Interviewer: The target is a VOC domain-containing protein from the Terrabacteria group, possibly a single domain of it: MRGLIVNENKVKDVRANVRDLEKAVKWYEEVLGYTVAASWPPEQPNYVHFEHEGGAMFGLMEHENYPSPGRFNFYVDDVDTLWQKFKGKADIVEELFSTPYGSRKFTILDIDGNELGFVQDDL

The starting binder is an antibody Fv: VH: EVQLVESGAEVKKPGSSVKVSCKASGGDFRVQYFSWVRQAPGQGLEWMGRILPIRGLTRYAQKFQGRVTITADESTSTAYMELSSLRSEDTAVYYCARGDIGTFPGGMEYWGQGTTVTVSS VL: QSALTQPASVSGSLGQSVTISCTGTSSYDLSNKYVSWYQQHPGKAPNLMIYDTTRASGVSNRFSGSKSGNTASLTISGLQAEDEADYYCSSYDDSSRRVFGGGTKLTVL

Folding the sequences together gives this model.
Amino acid sequence: MRGLIVNENKVKDVRANVRDLEKAVKWYEEVLGYTVAASWPPEQPNYVHFEHEGGAMFGLMEHENYPSPGRFNFYVDDVDTLWQKFKGKADIVEELFSTPYGSRKFTILDIDGNELGFVQDDL
Amino acid sequence: EVQLVESGAEVKKPGSSVKVSCKASGGDFRVQYFSWVRQAPGQGLEWMGRILPIRGLTRYAQKFQGRVTITADESTSTAYMELSSLRSEDTAVYYCARGDIGTFPGGMEYWGQGTTVTVSS
Amino acid sequence: QSALTQPASVSGSLGQSVTISCTGTSSYDLSNKYVSWYQQHPGKAPNLMIYDTTRASGVSNRFSGSKSGNTASLTISGLQAEDEADYYCSSYDDSSRRVFGGGTKLTVL
């Protein structure tokens, strides 16, 4: 481990644990409009990740320890439009609000109770 | 097998509180909604609130905000509803209901047998 | 005053079809939300029949749910005597606070 520079490490992916991958993928596709980019293993996948526009890949892992603790936060370009799209289709953890430090955000639950936050900076 | 068993009937005086329990079996208690719905004699169904135990997330109907507290005890797989400052119009059957988070938001798939609460002087 | 509007009663003859409507308000706009339907026989707890367009486990395919704009509908075909009951729709606001409709008494003639 000598010579490892932690600041040079980049987060490759993050994974939300789900109990049934096929049902969860369908939920993410139908409710959030996500598109599967890859799955693994080829014949009986227990993992997918979705198309992304930079940063770490976001994926789902079929796992007995669902949901994952914590919250998965995503930067978005237009949080108000996403709020209107998602608020009727998913359970709400935090309604859309403006923070005192210059962002707008809301948080929902996925099909298995993972917290998904959507954040727009500098409003 | 999914089951819900509610606590027994209660007779209460105005101004007091009641705490109704709902013991669940089967399924994963943590990722189930536990909802409370009441029905006054001859009236319709009235949603009071719910909890999702894994996140400790509660929602209450505005009418009951400040009088109702819904809690969950994972170690006993039991949800509780406490209604304070009771009035005669709180006389009703109080149902608990559960639903897996994966079915739809705030789902009420399985229902308890109901707990009769009578408020009289 | 219910936040979701249902007819107080509907009736139909054995073997026919009936439709029970559920119309939202500005606060409970159904167009982008799931609607669920419950059946209640006298003295019994409610039973989930339909959530969105999916029948709950064990529910006959005679029951179907649909939605057009701000109005949801429960359709019961091939009416049977045991279908005589009260029917409630339910939905929620943008803060996930749920409400029921006022209920519809179905009489089978």
């Amino acid at each position: 481990m000598r010579g490892l520079i932690v600041n040079e490490n980049k987060v490759k992916d993050v994974r939300a644990n789900v109990r049934d991958l096929e049902k969860a993928v369908k939920w993410y596709e139908e409710v959030l409009g996500y598109t599967v980019a890859a799955s693994w293993p080829p014949e009986q996948p227990n993992y997918v990740h979705f198309e992304h526009e930079g940063g770490a890949m976001f994926g789902l892992m079929e796992h007995e320890n669902y949901p994952s603790p914590g919250r998965f936060n995503f930067y978005v370009d237009d949080v108000d439009t996403l709020w209107q799209k998602f608020k009727g289709k998913a359970d709400i953890v935090e309604e859309l609000f403006s923070t005192p430090y210059g962002s707008r955000k809301f948080t929902i639950l996925d099909i298995d109770g993972n917290e998904l936050g959507f954040v727009q900076d500098d409003l | 097998e999914v089951q819900l068993v509610e606590s027994g009937a209660e007779v209460k005086k105005p101004g007091s509180s009641v705490k109704v329990s709902c013991k669940a079996s089967g399924g994963d208690f943590r990722v189930q909604y536990f909802s409370w719905v009441r029905q006054a004699p001859g009236q319709g169904l009235e949603w009071m609130g719910r909890i999702l135990p894994i996140r400790g997330l509660t929602r209450y109907a505005q009418k009951f905000q400040g009088r109702v507290t819904i809690t969950a005890d994972e170690s006993t797989s039991t949800a509780y509803m406490e209604l304070s400052s009771l009035r005669s119009e709180d006389t009703a059957v109080y149902y608990c209901a559960r639903g897996d988070i994966g079915t739809f938001p705030g789902g009420m798939e399985y229902w308890g047998q109901g707990t009769t609460v009578t408020v009289s002087s | 005053q219910s936040a979701l509007t249902q007819p107080a009663s509907v009736s139909g003859s054995l073997g026919q079809s009936v439709t029970i409507s559920c119309t939202g308000t500005s606060s409970y706009d159904l167009s982008n939300k799931y609607v669920s339907w419950y059946q209640q026989h006298p003295g019994k707890a409610p039973n989930l029949m339909i959530y969105d367009t999916t029948r709950a486990s064990g529910v006959s395919n005679r029951f179907s749910g649909s939605k057009s704009g701000n109005t949801a509908s429960l359709t019961i075909s091939g009416l049977q005597a045991e279908d005589e009951a009260d029917y409630y729709c339910s939905s929620y606001d943008d803060s996930s606070r749920r409400v029921f409709g006022g209920g519809t008494k179905l009489t089978v003639l």

Where does it sit?

Designer: Mostly on target loops. VH reaches R19, the stretch around Y66, and L109 to E115. VL covers K85 to K89, and both chains meet D91. Numbering is sequential along each chain, and residues without a VH or VL label are the target's. The structures and the effect of every mutation are computed, not measured.

Interviewer: What is the predicted binding consequence of VH V31K with VL L30I?

Designer: Improvement. At VH 31, in CDR-H1, valine only rests against Y66. Lysine keeps that contact and adds hydrogen bonds to the E64 and Y66 backbone, while VH R30 gives up its bond to Y66. VL 30 makes no lasting contact either way, so lysine is the likelier contributor, though it isn't isolated. This mutant becomes the incumbent, the design that further mutations build on.

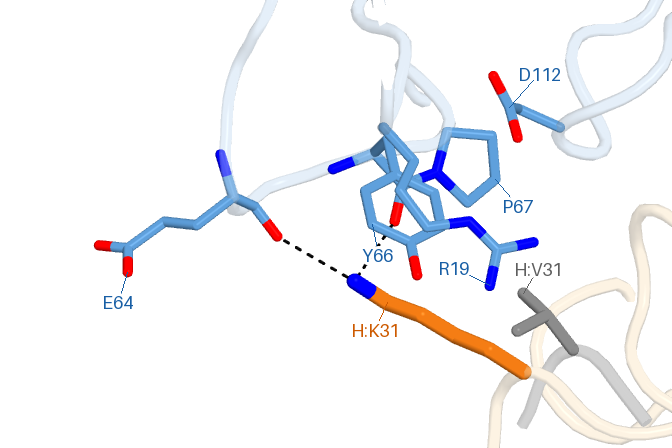
VH V31K near target E64, Y66 and P67, with the old side chain gray, the new one orange and target residues blue. In every panel, a dashed line is a polar contact in that particular model; the description keeps to bonds found in a majority of the models.

Interviewer: Pick the word for the predicted binding of VH Y33L with VL Y34F and Y92N: stronger or weaker?

Designer: Weaker. Leucine at VH 33 cannot replace tyrosine's hydrogen bond to D91, and VL F34 only grazes K89, where tyrosine packs. VL N92 still bonds to the G88 backbone but no longer lies against it. Any of the three lost tyrosines could matter. The incumbent stays.

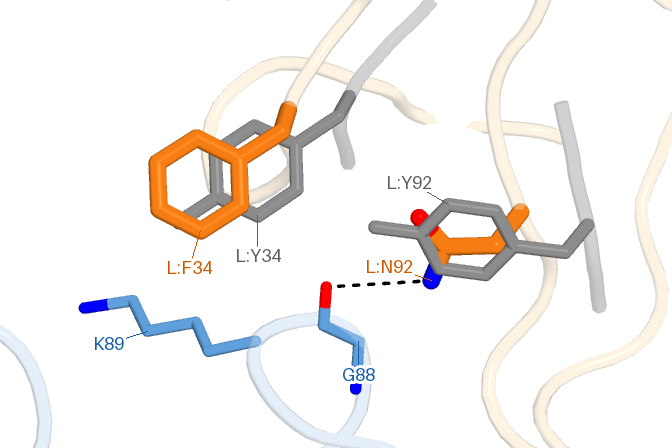
VL Y92N and Y34F beside target G88 and K89.

Interviewer: Does the mutant with VH I101D and F104V plus VL Y92H show enhanced predicted affinity over the incumbent?

Designer: No, diminished. In CDR-H3, VH D101 gains a salt bridge to R19 but gives up isoleucine's packing against D112 and G113. VH V104 loses contact with K89, while VL H92 behaves much like tyrosine. The new charge pair apparently fails to repay the lost packing.

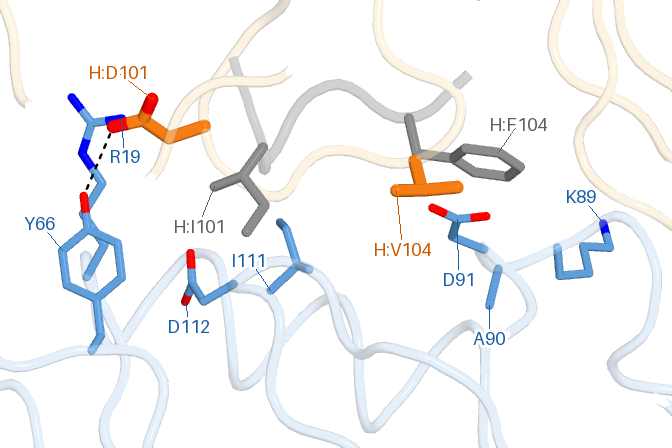
VH I101D and F104V among target R19, K89, D91 and D112.

Interviewer: Give me a verdict on the modelled effect of VH K31M, I54W and R55Y with VL Y34D.

Designer: Decline. It is a large one, and the binder shifts on the target. VH M31 cannot make lysine's backbone bonds, and in CDR-H2, VH W54 leaves P67 while VH Y55 loses the E115 salt bridge. VL D34 loses K89 too. With so much moving, no single mutation can take the blame.

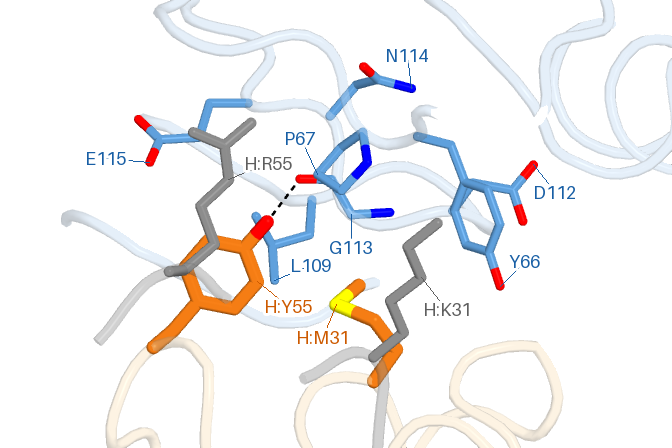
VH R55Y and K31M with target Y66, P67, L109 and E115.

Interviewer: Is VH L52M with VL N32E expected to bind more strongly or more weakly?

Designer: More weakly. Locally both look useful: VH M52 settles against L109, and VL E32, in CDR-L1, trades a hydrogen bond with K89 for a salt bridge. Elsewhere some hydrogen bonds form and others break, including VL S96 to D91. The contacts don't clearly explain the result.

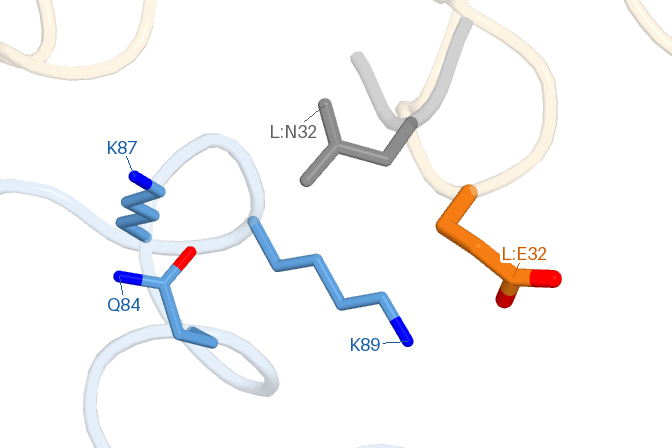
VL N32E near target Q84, K87 and K89.

Interviewer: Do VH K31V and R55Y with VL Y92I enhance computed affinity?

Designer: No, it is greatly diminished. Each position keeps some packing but sheds polar contacts. VH 31 loses its bonds to E64 and Y66, VH 55 loses those to S68 and G70 along with the E115 salt bridge, and VL 92 loses its bond to G88. Packing alone seems a poor substitute on these loops.

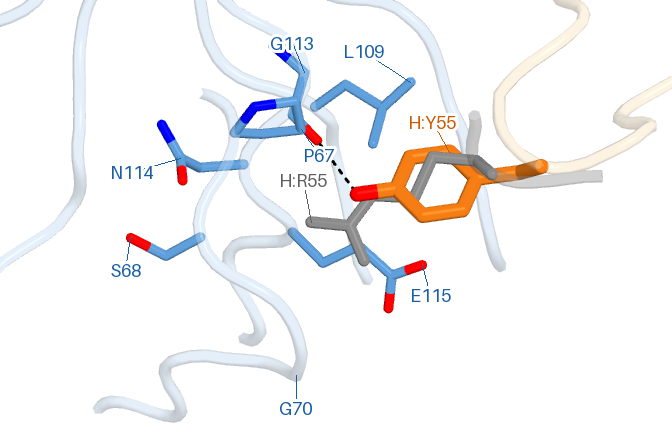
VH R55Y among target S68, G70, L109, G113 and E115.

Interviewer: Sum up the predicted effect of VH I101L, T103S and F104Y with VL Y92K.

Designer: Improvement. In CDR-L3, VL K92 bonds to the backbone of both K87 and A90, where tyrosine bonds only to G88. A flexible amine suits such a cluster of carbonyls. VH L101 keeps the packing on D112 and G113 and adds a backbone hydrogen bond with R19. VH S103 merely brushes the target, and VH Y104 loses phenylalanine's contacts with K89 to D91. The credit can't be divided, and all four mutations enter the incumbent.

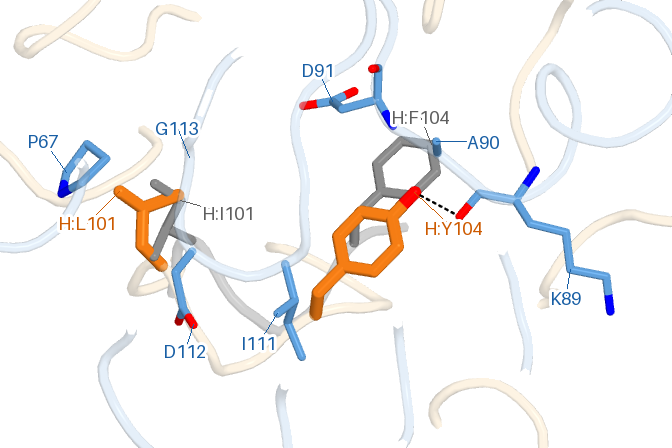
VH I101L and F104Y with target K89, A90, D91, D112 and G113.

Interviewer: Stronger or weaker predicted binding for VH K31V and R55K?

Designer: Much weaker. VH V31 again touches Y66 without bonding to the backbone. VH K55 keeps the E115 salt bridge but lacks arginine's bonds to S68, G70 and G113. Either loss could be responsible, and this mutant alone can't separate them.

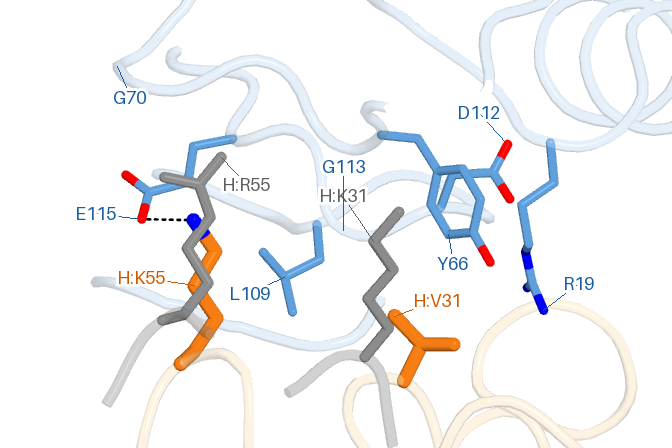
VH R55K and K31V near target Y66, G70, G113 and E115.

Interviewer: Is modelled affinity enhanced by VH K31G, L52W and Y104F?

Designer: No, sharply diminished. Glycine leaves VH 31 with no side chain to reach the E64 loop. VH W52 presses against D91 and L109, while VH Y33 loses its hold on D91, perhaps crowded out by the large ring. VH 104 stays clear of the target.

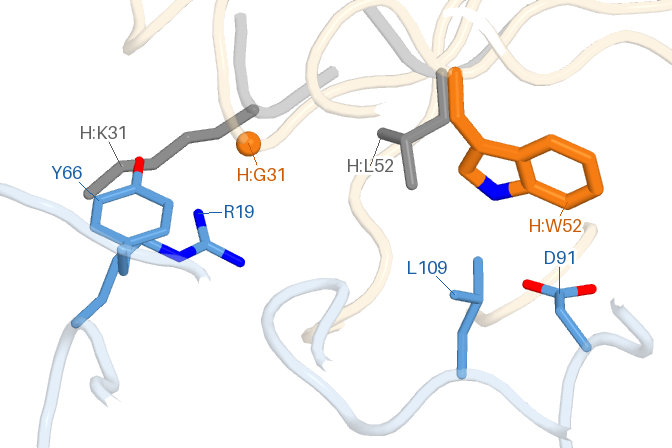
VH K31G and L52W near target Y66, D91 and L109, with the old binder laid onto the new pose.

Interviewer: A verdict on the computed binding consequence of VH Q32A and R55K with VL Y28F?

Designer: Improvement. The contacts don't say why: VH 32 and VL 28 have no stable target contact before or after, and VH K55 keeps the E115 salt bridge while dropping arginine's backbone bonds. Those bonds therefore look dispensable, which points to VH K31V as the likelier cost when it accompanies VH R55K. All three mutations are carried forward.

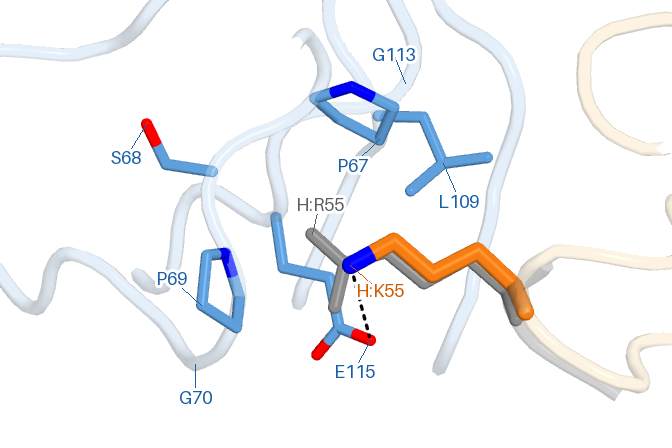
VH R55K beside target S68, G70, G113 and E115.

Interviewer: Which word fits predicted binding for VH K55R and S103T with VL K92Y, stronger or weaker?

Designer: Weaker, by a wide margin. VH R55 recovers its backbone bonds, and VH 103 remains at the fringe. VL Y92 exchanges the bonds to K87 and A90 for one to G88, and VL N32 lets go of K85. I suspect the loss of the VL lysine, although three reversions arrive together.

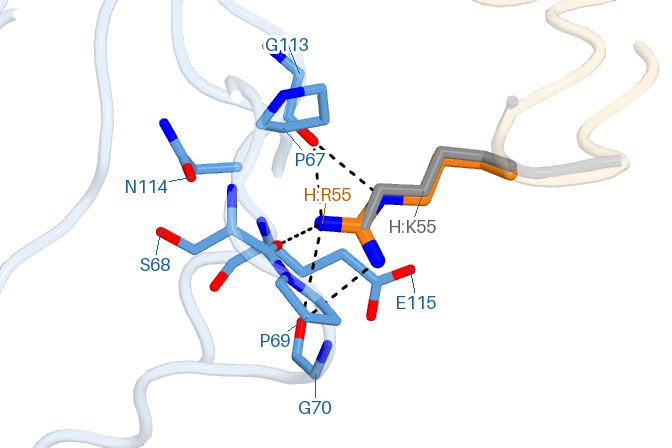
VH K55R with target S68, G70, G113 and E115.

Interviewer: Does VH K31R with VL K33R, K92Q and R98L raise expected affinity above the incumbent's?

Designer: No, it lowers it. VH R31 reproduces lysine's contacts, and VL 98 has no steady contact either way. The visible losses lie mainly around the K87 loop: VL R33 eases away from G88, VL Q92 bonds to G88 instead of K87 and A90, and VL N32 again releases K85. That fits a preference for lysine at VL 92 without proving it.

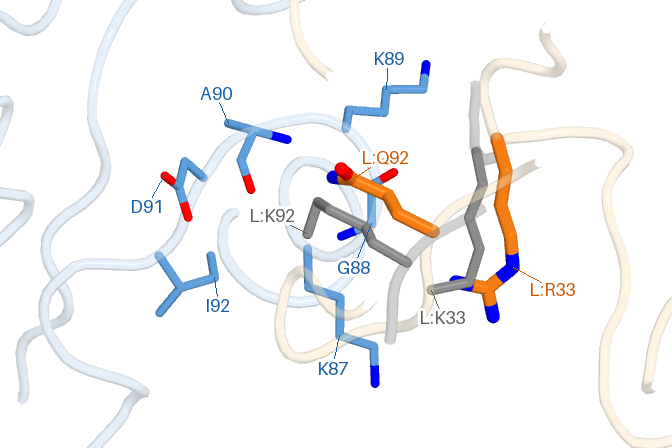
VL K92Q and K33R along target K87, G88, K89 and A90.

Interviewer: Describe the predicted effect of VH Y33F, L101I and G102R with VL Y34F.

Designer: Decline. The drop is steep. VH R102 gains a salt bridge to D112, but it sits near the positive R19 and K23 and loses glycine's backbone-to-backbone bond with I111. VH I101 keeps its packing but not the R19 bond. Without their hydroxyls, VH F33 cannot bond to D91, and VL F34 comes away from target V31 and K89. Charge repulsion and lost contacts may both contribute.

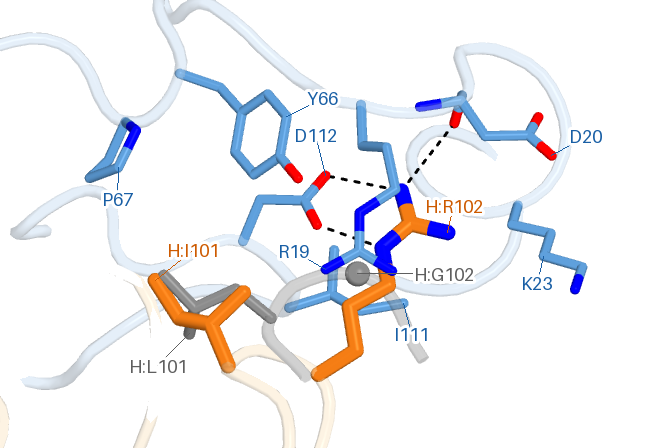
VH G102R and L101I among target R19, D20, K23, I111 and D112.

Interviewer: For VH K31W and R59I, is modelled binding stronger or weaker?

Designer: Far weaker. VH W31 lies against Y66 without lysine's hydrogen bonds. In CDR-H2, VH I59 cannot make arginine's bonds to the I92 and V93 backbone. Both mutations replace a long, charged donor with a hydrophobic group, probably leaving target carbonyls without partners.

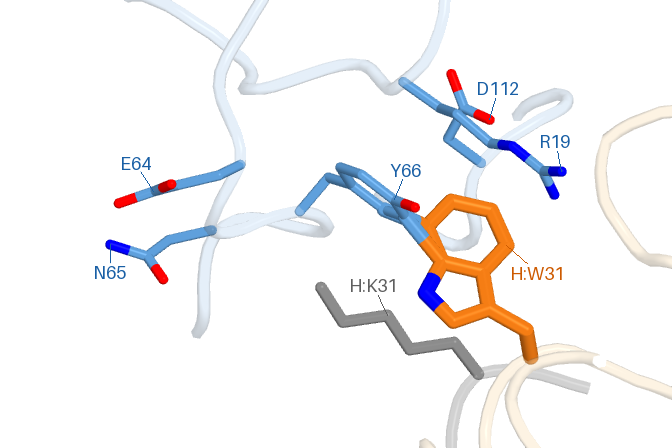
VH K31W near target E64, N65 and Y66.

Interviewer: Which design comes out best overall?

Designer: The incumbent carrying VH V31K, Q32A, R55K, I101L, T103S and F104Y, with VL Y28F, L30I and Y92K. It is predicted to bind far better than the starting design, and its interface is modelled with confidence. Its sequence is: VH: EVQLVESGAEVKKPGSSVKVSCKASGGDFRKAYFSWVRQAPGQGLEWMGRILPIKGLTRYAQKFQGRVTITADESTSTAYMELSSLRSEDTAVYYCARGDLGSYPGGMEYWGQGTTVTVSS VL: QSALTQPASVSGSLGQSVTISCTGTSSFDISNKYVSWYQQHPGKAPNLMIYDTTRASGVSNRFSGSKSGNTASLTISGLQAEDEADYYCSSKDDSSRRVFGGGTKLTVL

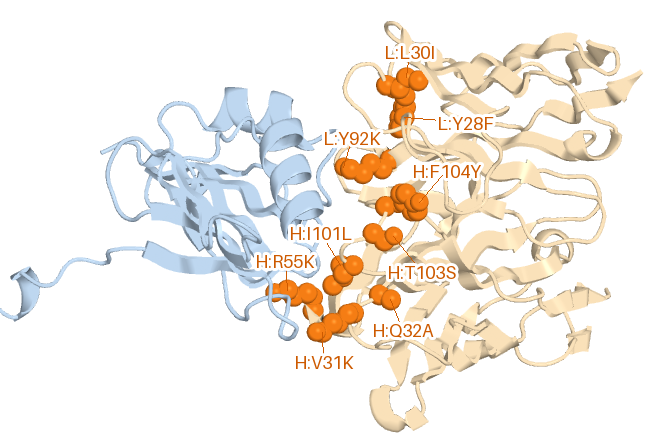
The whole final complex, with the target pale blue, the binder pale orange and side chains that differ from the start as orange spheres.

Interviewer: So what does this target want from a binder?

Designer: The predictions favor long, positive hydrogen-bond donors facing loop backbone: lysine at VH 31 for E64 and Y66, lysine at VL 92 for K87 and A90, and arginine at VH 59 for I92 and V93. They also favor partners for the target's charges. D91 is held by VH Y33, VH R50 and VL S96, K87 by VL D94, and E115 by a positive residue at VH 55, where lysine suffices. Close packing comes from leucine at VH 101 and tyrosine at VL 34, with glycine at VH 102 bonding to the I111 backbone.

They disfavor hydrophobic residues or glycine at VH 31, tyrosine at VH 55, aspartate at VH 101, arginine at VH 102, larger side chains at VH 52 or 54, and replacing the tyrosines at VH 33 and VL 34. A new salt bridge is no guarantee of a better design. Because every mutant combines several mutations, each of these preferences remains an inference.